# Replacements in a minibinder against a fumarylacetoacetase-like protein

The target is a fumarylacetoacetase-like C-terminal domain-containing protein from the TACK group.

Target sequence: MVKILLFSPSPNEGKRVGVYENNKVIDLVKAYELLYDAKPPNWFYDTKDLIEGGDGAMLMIKTILDNLRGNEDKVSYDPEKIFYYPPITNPEKIFLLAVNYKAHGKETNNEPPKEPYIFTKFSNALIGHNQPILYPKASNKVDYEVELAVIIGKKGKYIRKERVSDYVFGYTVFNDISYRDKQFPSEMPYGMRWVHGKGMDTGAPMGPWIVTKDEIPNPYELRLTLRVNGEVRQDAYAEDMIFKIDEIIEYLSNGITLKPGDVISTGTPPGVGLASGKFLKAGDVIEAEISKIGVLRNYLVKEE

Starting minibinder: GEEEELTDEEDDELERELIELMKQMLEEYEKLRKKAESSGGDEAEFLRRAAREFPQVMYDLWDEFVEWRRRR

A model of the two together, with the target as the first chain:
């Protein structure tokens, strides 16, 4: 199992690629230096470059891990004592699906869409595991949405459904933070306010790491759970998606070139605060969990 | 179009061939490493130095392939 993350030992040290294994974070830069007495290539410092390096980069990572046997502690950190970046800090594109779970559509009074309904976030919103979500001055109705995110591994356009698996690198947890009072204007003749409804700073927690696709042969078995201060708010299975990953990628790649590191977040199950009236507050702790991937934890801090 | 599809297929085949070469080099690296562990003196030092150099050759080869692919 390969769980790939972007981290630093502290916020002031440079980011580098690591591997989570056996409750340790292995620093691939230090591992390379220990084994080969040389500086590693640049993709040891950037997950998008690593993903672009394809099967060759993955082969080298597996070789490093094998050759570390017995020496892992020399190049490892406690996963609770490091700084987490989003697993990809610089995706060219972040696509998100609206209304991709039947029960979520029902709870928000939406009919199932006839085709994937897509919006975007920008990289300003990305934060990693254990990082603060700003409770913004601009919104009073901040909401959560646990989502399974697909990471693109290979450049492609006009990708047929039966070929989609060739283009997936892996999976991670995404929390589609939403600002409902901005998203749904009462007097907006041109529809939803997408940019402020979805795209405020820190509104896209993602992580803690990417699990490579070979470790999750069937993503539809995955269980999505979200807790706020320990209380379960969302609990569903990825099999409940209206549009499956292969359908989504075929749809998106019709006229849009998908590239290594692109993020596709596949929608949220029922239980959002919009439906219950229970919105997030400053001080809340959120745990977004997907089985076989991990727990993405964040906390809300009032923007001053 | 069709020329792009042929180019993509050529990229995939070249990648598979390069991965297979890298696997063969890793097999030789492992033989050298194990032989160094069971050897002593000058032979062990020579073998350890050789084993250290194989990964760098793999990196250079793969990096050139990735750069070539980026220009496409």
């Amino acid at each position: 199992m390969v769980k790939i993350l972007l981290f630093s030992p502290s916020p002031n040290e440079g980011k580098r690629v690591g591997v989570y294994e056996n409750n340790k974070v292995i620093d691939l830069v230090k591992a390379y230096e220990l084994l080969y007495d040389a500086k590693p290539p640049n993709w040891f410092y950037d997950t998008k470059d690593l993903i672009e390096g394809g099967d060759g980069a993955m082969l080298m990572i597996k070789t490093i891990l094998d050759n570390l046997r017995g020496n892992e502690d020399k190049v490892s950190y406690d996963p609770e004592k490091i700084f987490y970046y989003p697993p990809i800090t610089n995706p060219e594109k972040i696509f998100l699906l609206a209304v991709n779970y039947k029960a979520h559509g029902k709870e928000t009074n939406n009919e199932p869409p006839k085709e994937p309904y897509i919006f975007t976030k920008f990289s300003n919103a990305l934060i990693g595991h254990n990082q603060p979500i700003l409770y913004p001055k601009a919104s009073n109705k901040v909401d959560y949405e646990v989502e399974l995110a697909v990471i693109i591994g290979k450049k492609g356009k006009y990708i047929r459904k039966e070929r989609v698996s060739d283009y997936v690198f892996g999976y991670t947890v995404f929390n589609d933070i939403s600002y409902r009072d901005k998203q749904f204007p009462s007097e907006m003749p041109y529809g939803m306010r997408w940019v402020h409804g979805k795209g405020m700073d820190t509104g896209a927690p993602m992580g803690p790491w990417i699990v490579t696709k070979d470790e999750i042969p069937n993503p539809y078995e995955l269980r999505l759970t979200l807790r706020v201060n320990g209380e379960v708010r969302q609990d569903a299975y990825a099999e409940d998606m209206i549009f499956k990953i292969d359908e989504i990628i075929e749809y998106l790649s019709n006229g849009i070139t998908l590239k290594p590191g692109d993020v596709i977040s596949t929608g949220t199950p029922p239980g959002v605060g919009l439906a219950s009236g229970k919105f997030l507050k400053a001080g809340d702790v959120i745990e977004a969990e997907i089985s076989k991937i991990g727990v993405l934890r964040n906390y809300l801090v009032k923007e001053e | 179009g069709e020329e792009e599809e042929l180019t993509d297929e050529e990229d995939d085949e070249l990648e598979r061939e390069l991965i297979e070469l890298m696997k063969q080099m890793l097999e030789e690296y492992e033989k050298l490493r194990k032989k160094a562990e069971s050897s002593g003196g000058d032979e062990a030092e020579f073998l350890r130095r050789a084993a250290r150099e194989f990964p760098q050759v793999m990196y250079d080869l793969w990096d050139e392939f990735v750069e070539w692919r980026r220009r496409r």

Every structure and binding outcome described here comes from computation, with no experimental measurement behind it.

## R69F

Can an aromatic ring stand in for arginine near the end of the binder's second helix? R69F ranks lower than the starting design, which remains the running best. Binder Arg69 donates a hydrogen bond to the backbone of target Glu52. The phenylalanine side chain has no donor, so losing that bond is a plausible cause. The variant cannot be placed reliably on the target, leaving the ring's own contacts unknown.

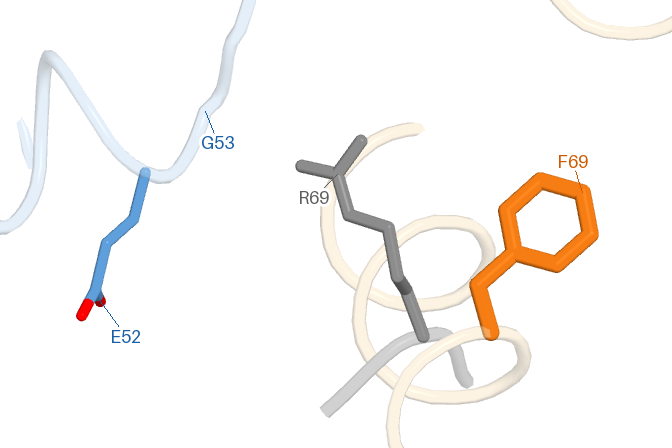
R69F is shown near target Glu52 and Gly53, with the old side chain in gray, the new one in orange and target residues in blue. Here and below, any dashes link polar atoms that lie close in one sampled model; a bond that most other predictions lack is treated as absent in the text.

## E15H, K23R and W62L

What happens when E15H and K23R in the first helix join W62L in the second? Predicted binding is weaker, and the binder's position becomes uncertain. In the running best, Glu15 lies near the like charge of target Asp55, and Lys23 only grazes target Leu59. Binder Trp62 rests on target Gly53 and Gly56 and hydrogen-bonds to the Gly53 backbone. Glycines leave backbone exposed for a broad ring to cover, so the smaller leucine may be a poor substitute, although its effect is not isolated.

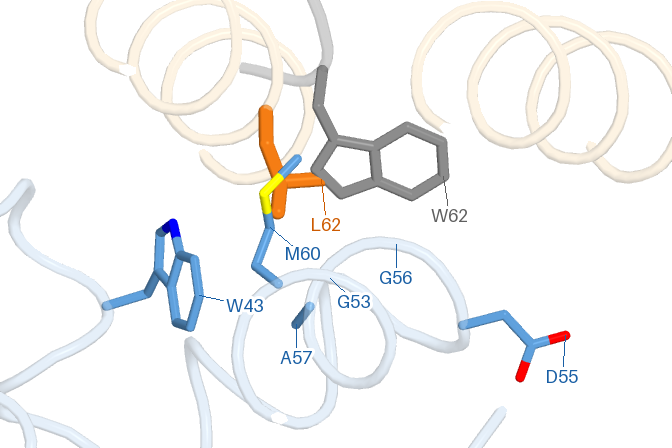
W62L is shown with target Trp43, Gly53, Gly56, Met60 and nearby residues.

## D12E, R33N and V66P

How does the binder take D12E, R33N and V66P together? The calculation disfavors them and yields no dependable arrangement of the complex. Binder Asp12 forms a salt bridge with target Lys154, while binder Arg33 and Val66 just brush target Asn67 and Gly53, respectively. Glutamate keeps the charge at position 12 but changes its reach. Proline is a likelier suspect, since it lacks the backbone NH that helps hold a helix together.

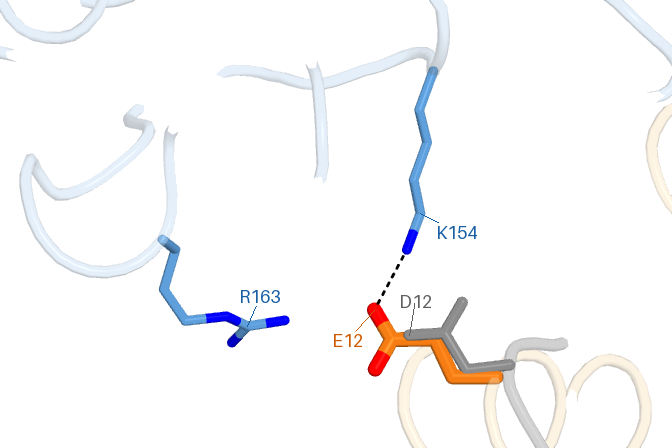
D12E appears beside target Lys154 and Arg163.

## R52H and V66S

Do two smaller side chains, from R52H and V66S, suit the second helix? This variant ranks lower. Binder Arg52 lies against target Tyr36, which histidine may struggle to reach, and serine replaces a valine that has little contact to lose. With no trustworthy model of the new interface, neither replacement can be singled out.

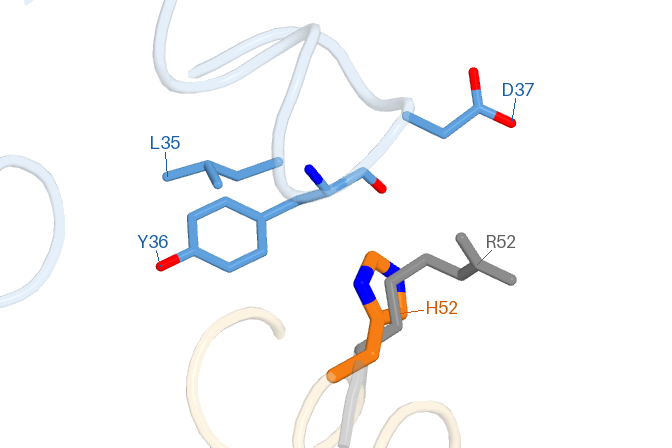
R52H is drawn with target Leu35, Tyr36 and Asp37.

## D12Y, E15D and R70I

What follows from altering three charged residues with D12Y, E15D and R70I? The combination is predicted to diminish binding, and its docking is unresolved. Two salt bridges become impossible, one from binder Asp12 to target Lys154 and one from binder Arg70 to target Glu52. Position 15 meanwhile stays negative, so the variant may give up attraction without relieving the repulsion from target Asp55.

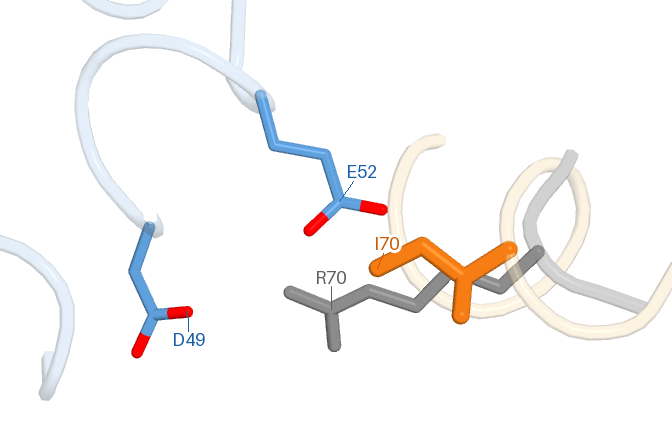
R70I is shown near target Asp49 and Glu52, with the variant laid onto the earlier design's pose.

## D12Q and W62D

Could the polar replacements D12Q and W62D serve at these contact sites? They are disfavored by the calculation, which leaves the new contacts undetermined. Glutamine lacks the charge for a salt bridge with target Lys154. Aspartate offers neither the broad face nor the NH donor that binder Trp62 presents to target Gly53. Either loss could account for the outcome.

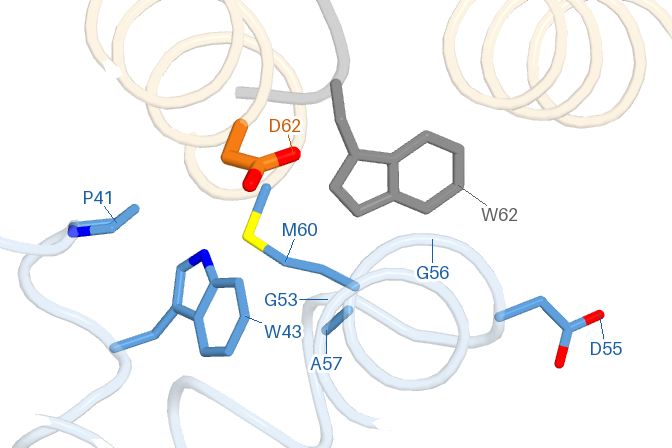
W62D is shown among target residues including Pro41, Trp43, Gly53, Gly56 and Met60.

## K23F, Y29H and R69K

Where does a variant with K23F, Y29H and R69K land? It ranks below the running best, without a reliable bound position. Phenylalanine replaces a lysine at the fringe of target Leu59. The other replacements shorten two hydrogen-bonding binder residues: Tyr29, which bonds to and leans on target Asn67, and Arg69, which reaches the target Glu52 backbone. Histidine and lysine can also donate hydrogen bonds, but perhaps not at the same distances.

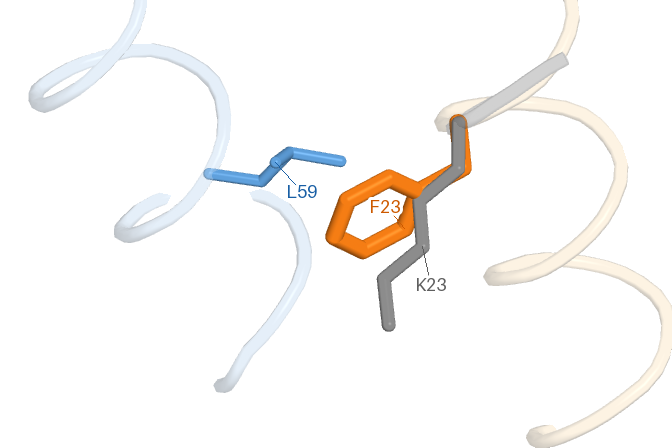
K23F appears beside target Leu59, with the variant superimposed on the earlier design's pose.

## E15K

Does reversing a charge with E15K help opposite target Asp55? Predicted binding is weaker. Binder Glu15 sits close to that aspartate, so lysine might be expected to turn repulsion into attraction. The modelled complex is too uncertain to show such a pair, and the contacts do not explain the result.

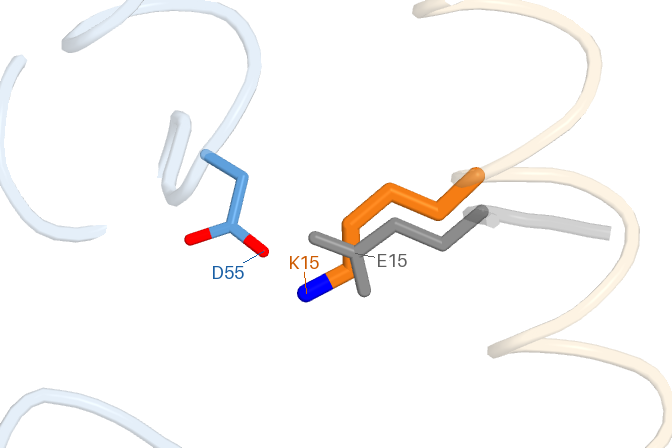
E15K is drawn with target Asp55.

## E15N, I19P and L26A

How does the first helix respond to E15N, I19P and L26A? The calculation disfavors this variant and cannot settle its placement, so the starting design is still the running best. Binder Ile19 contacts target Asp55, and binder Leu26 nestles against target Leu59 and Thr63. Proline may distort the helix, while alanine removes much of a hydrophobic side chain. Any benefit from neutralizing position 15 is hidden in the combination.

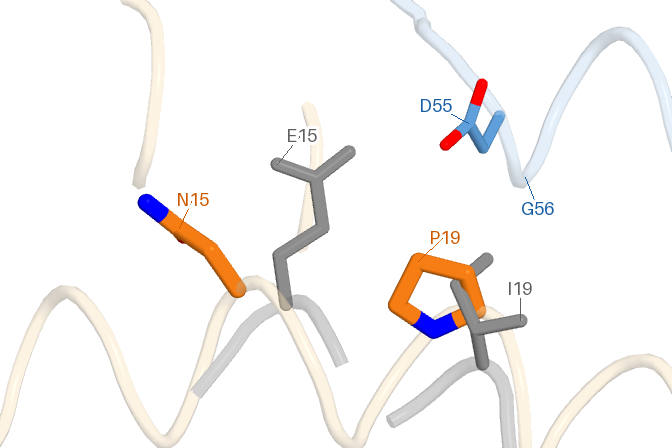
I19P and E15N are shown near target Asp55 and Gly56, with the variant overlaid on the earlier design's pose.

## I19V and F65Y

What do the conservative replacements I19V and F65Y do? They are predicted to boost binding, and both enter the new running best. Binder Val19 is one carbon smaller than isoleucine but keeps the contact with target Asp55. Binder position 65 gains a hydroxyl, yet neither ring makes a consistent target contact at this stage. The contacts leave the gain unexplained, and either replacement could be responsible.

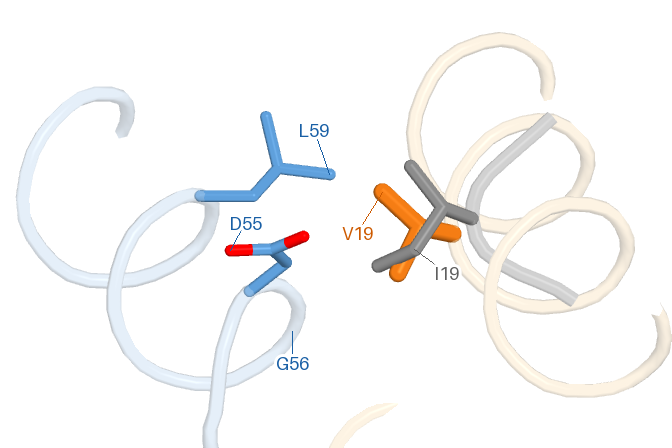
I19V is shown with target Asp55, Gly56 and Leu59.

## W62V and V66Q

Can this running best accommodate W62V and V66Q? The variant ranks lower, has no well-defined binding mode and is set aside. Binder Trp62 now touches target Met60 as well as Gly53 and Gly56, still bonding to the Gly53 backbone, whereas binder Val66 only skims target Glu52 and Gly53. Leucine, aspartate and valine at position 62 have each appeared in a disfavored variant. That suggests the indole ring matters, though other replacements always came along.

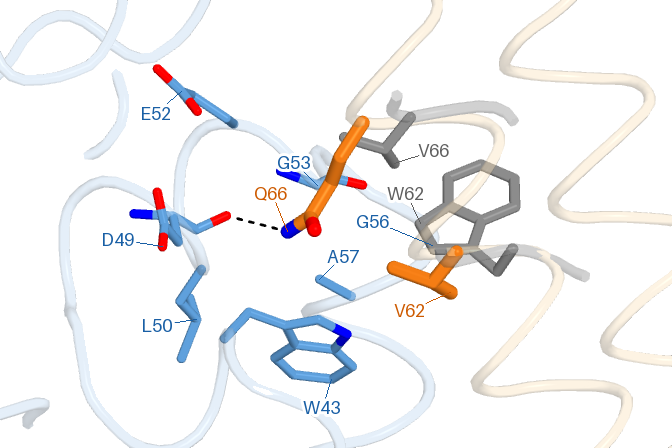
W62V and V66Q appear with target residues including Trp43, Glu52, Gly53 and Gly56.

## E30D and P55M

What comes of pairing E30D with P55M? Predicted binding is about the same, and neither is carried forward. Shortening binder Glu30 removes a marginal contact with target Asn67, while binder Met55 lies against target Tyr36 as proline did. Both positions may tolerate these changes, or small effects may cancel.

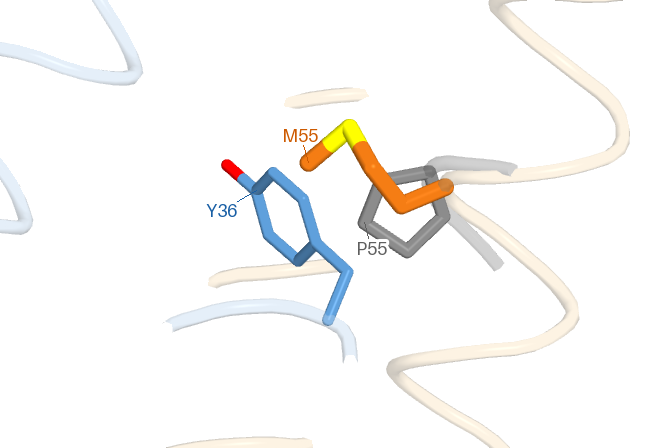
P55M is drawn next to target Tyr36.

## Y29H, P55V and Y59H

What if Y29H, P55V and Y59H change three neighbors of target Tyr36 at once? The variant ranks far higher and becomes the running best. Binder His29 presses against Tyr36, which Tyr29 scarcely reached in the previous running best, and binder Val55 keeps proline's contact with that ring.

Binder Tyr59 touched target Tyr32, Tyr36 and Met60 and hydrogen-bonded to Tyr36. His59 bonds to Tyr32 instead and contacts Tyr32, Pro41 and Met60. Elsewhere, binder Leu26 gains contact with target Met60, binder Glu30 hydrogen-bonds to target Asn67, and the backbone of binder Arg72 bonds to target Lys155.

The smaller rings may let the helices seat more snugly, but the credit belongs to the set. Y29H was also in a disfavored variant, so it does not guarantee a gain.

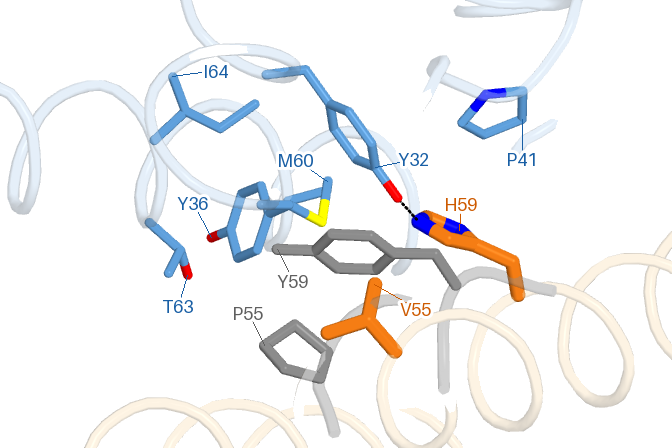
Y59H and P55V are shown with target residues including Tyr32, Tyr36, Pro41 and Met60.

## V66N

Does an amide, introduced by V66N alone, suit position 66? Predicted binding is far stronger, and the replacement is kept. Binder Val66 made only glancing contact with target Glu52 and Gly53, whereas Asn66 lies against target Trp43 and hydrogen-bonds to it.

The binder also shifts. Its Val19, Met22 and Leu26 gain contacts with target Leu59, Trp43 and Tyr36, respectively. Binder His59 leaves target Pro41 and Met60, and binder Trp62 loses its bond to the target Gly53 backbone. The gain probably reflects both the new bond and this reseating. Serine and glutamine here belonged to lower-ranked variants, so asparagine's geometry may matter, but those variants differed elsewhere too.

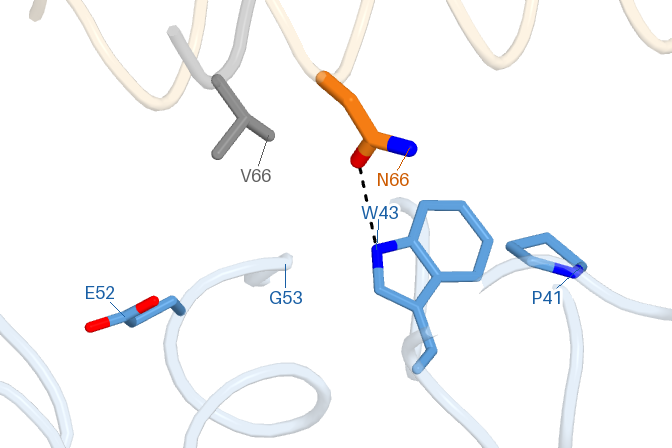
V66N is shown with target Pro41, Trp43, Glu52 and Gly53.

## I19V, Y29H, P55V, Y59H, F65Y and V66N together

The overall best design carries these six replacements, ranks far higher than the start and has a confidently modelled interface.

Final sequence: GEEEELTDEEDDELERELVELMKQMLEEHEKLRKKAESSGGDEAEFLRRAAREFVQVMHDLWDEYNEWRRRR

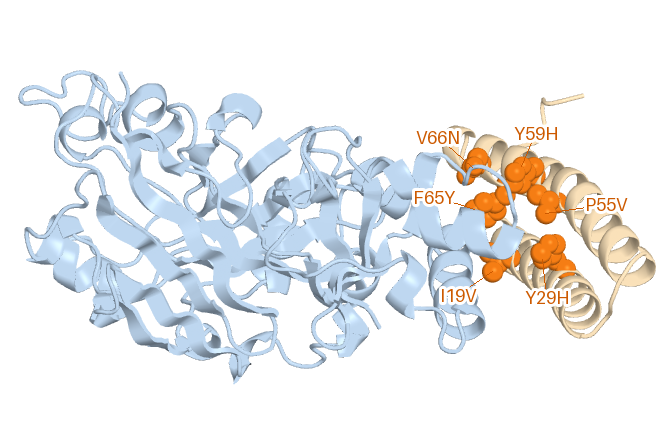
The whole final complex shows the target in pale blue and the binder in pale orange, with side chains that differ from the start as orange spheres.

What, then, does this target want from a binder? The predictions favor a hydrophobic stripe along the first helix: Val19 on target Asp55 and Leu59, Met22 on target Trp43 and Gly56, and Leu26 among target Tyr36, Leu59, Met60 and Thr63. Binder His29, Val55 and Met58 surround target Tyr36. At the edge, binder Glu30 hydrogen-bonds to target Asn67, and binder Arg52 forms a salt bridge with target Asp37.

Further along the second helix, they favor rings and hydrogen-bonding groups. Asn66, paired with target Trp43, has the clearest individual support. Binder His59 and Trp62 both bond to target Tyr32, with Trp62 also covering target Pro41 and Met60. In the final model, binder Tyr65 rests on target Trp43 and bonds to the backbones of target Gly53 and Gly56, while binder Arg69 holds the target Glu52 backbone.

The predictions disfavor phenylalanine at binder position 69 and lysine at 15. With less certainty, because the replacements came in groups, they also argue against shrinking Trp62 or Leu26, removing the starting salt bridges, and putting proline into the helices at position 19 or 66.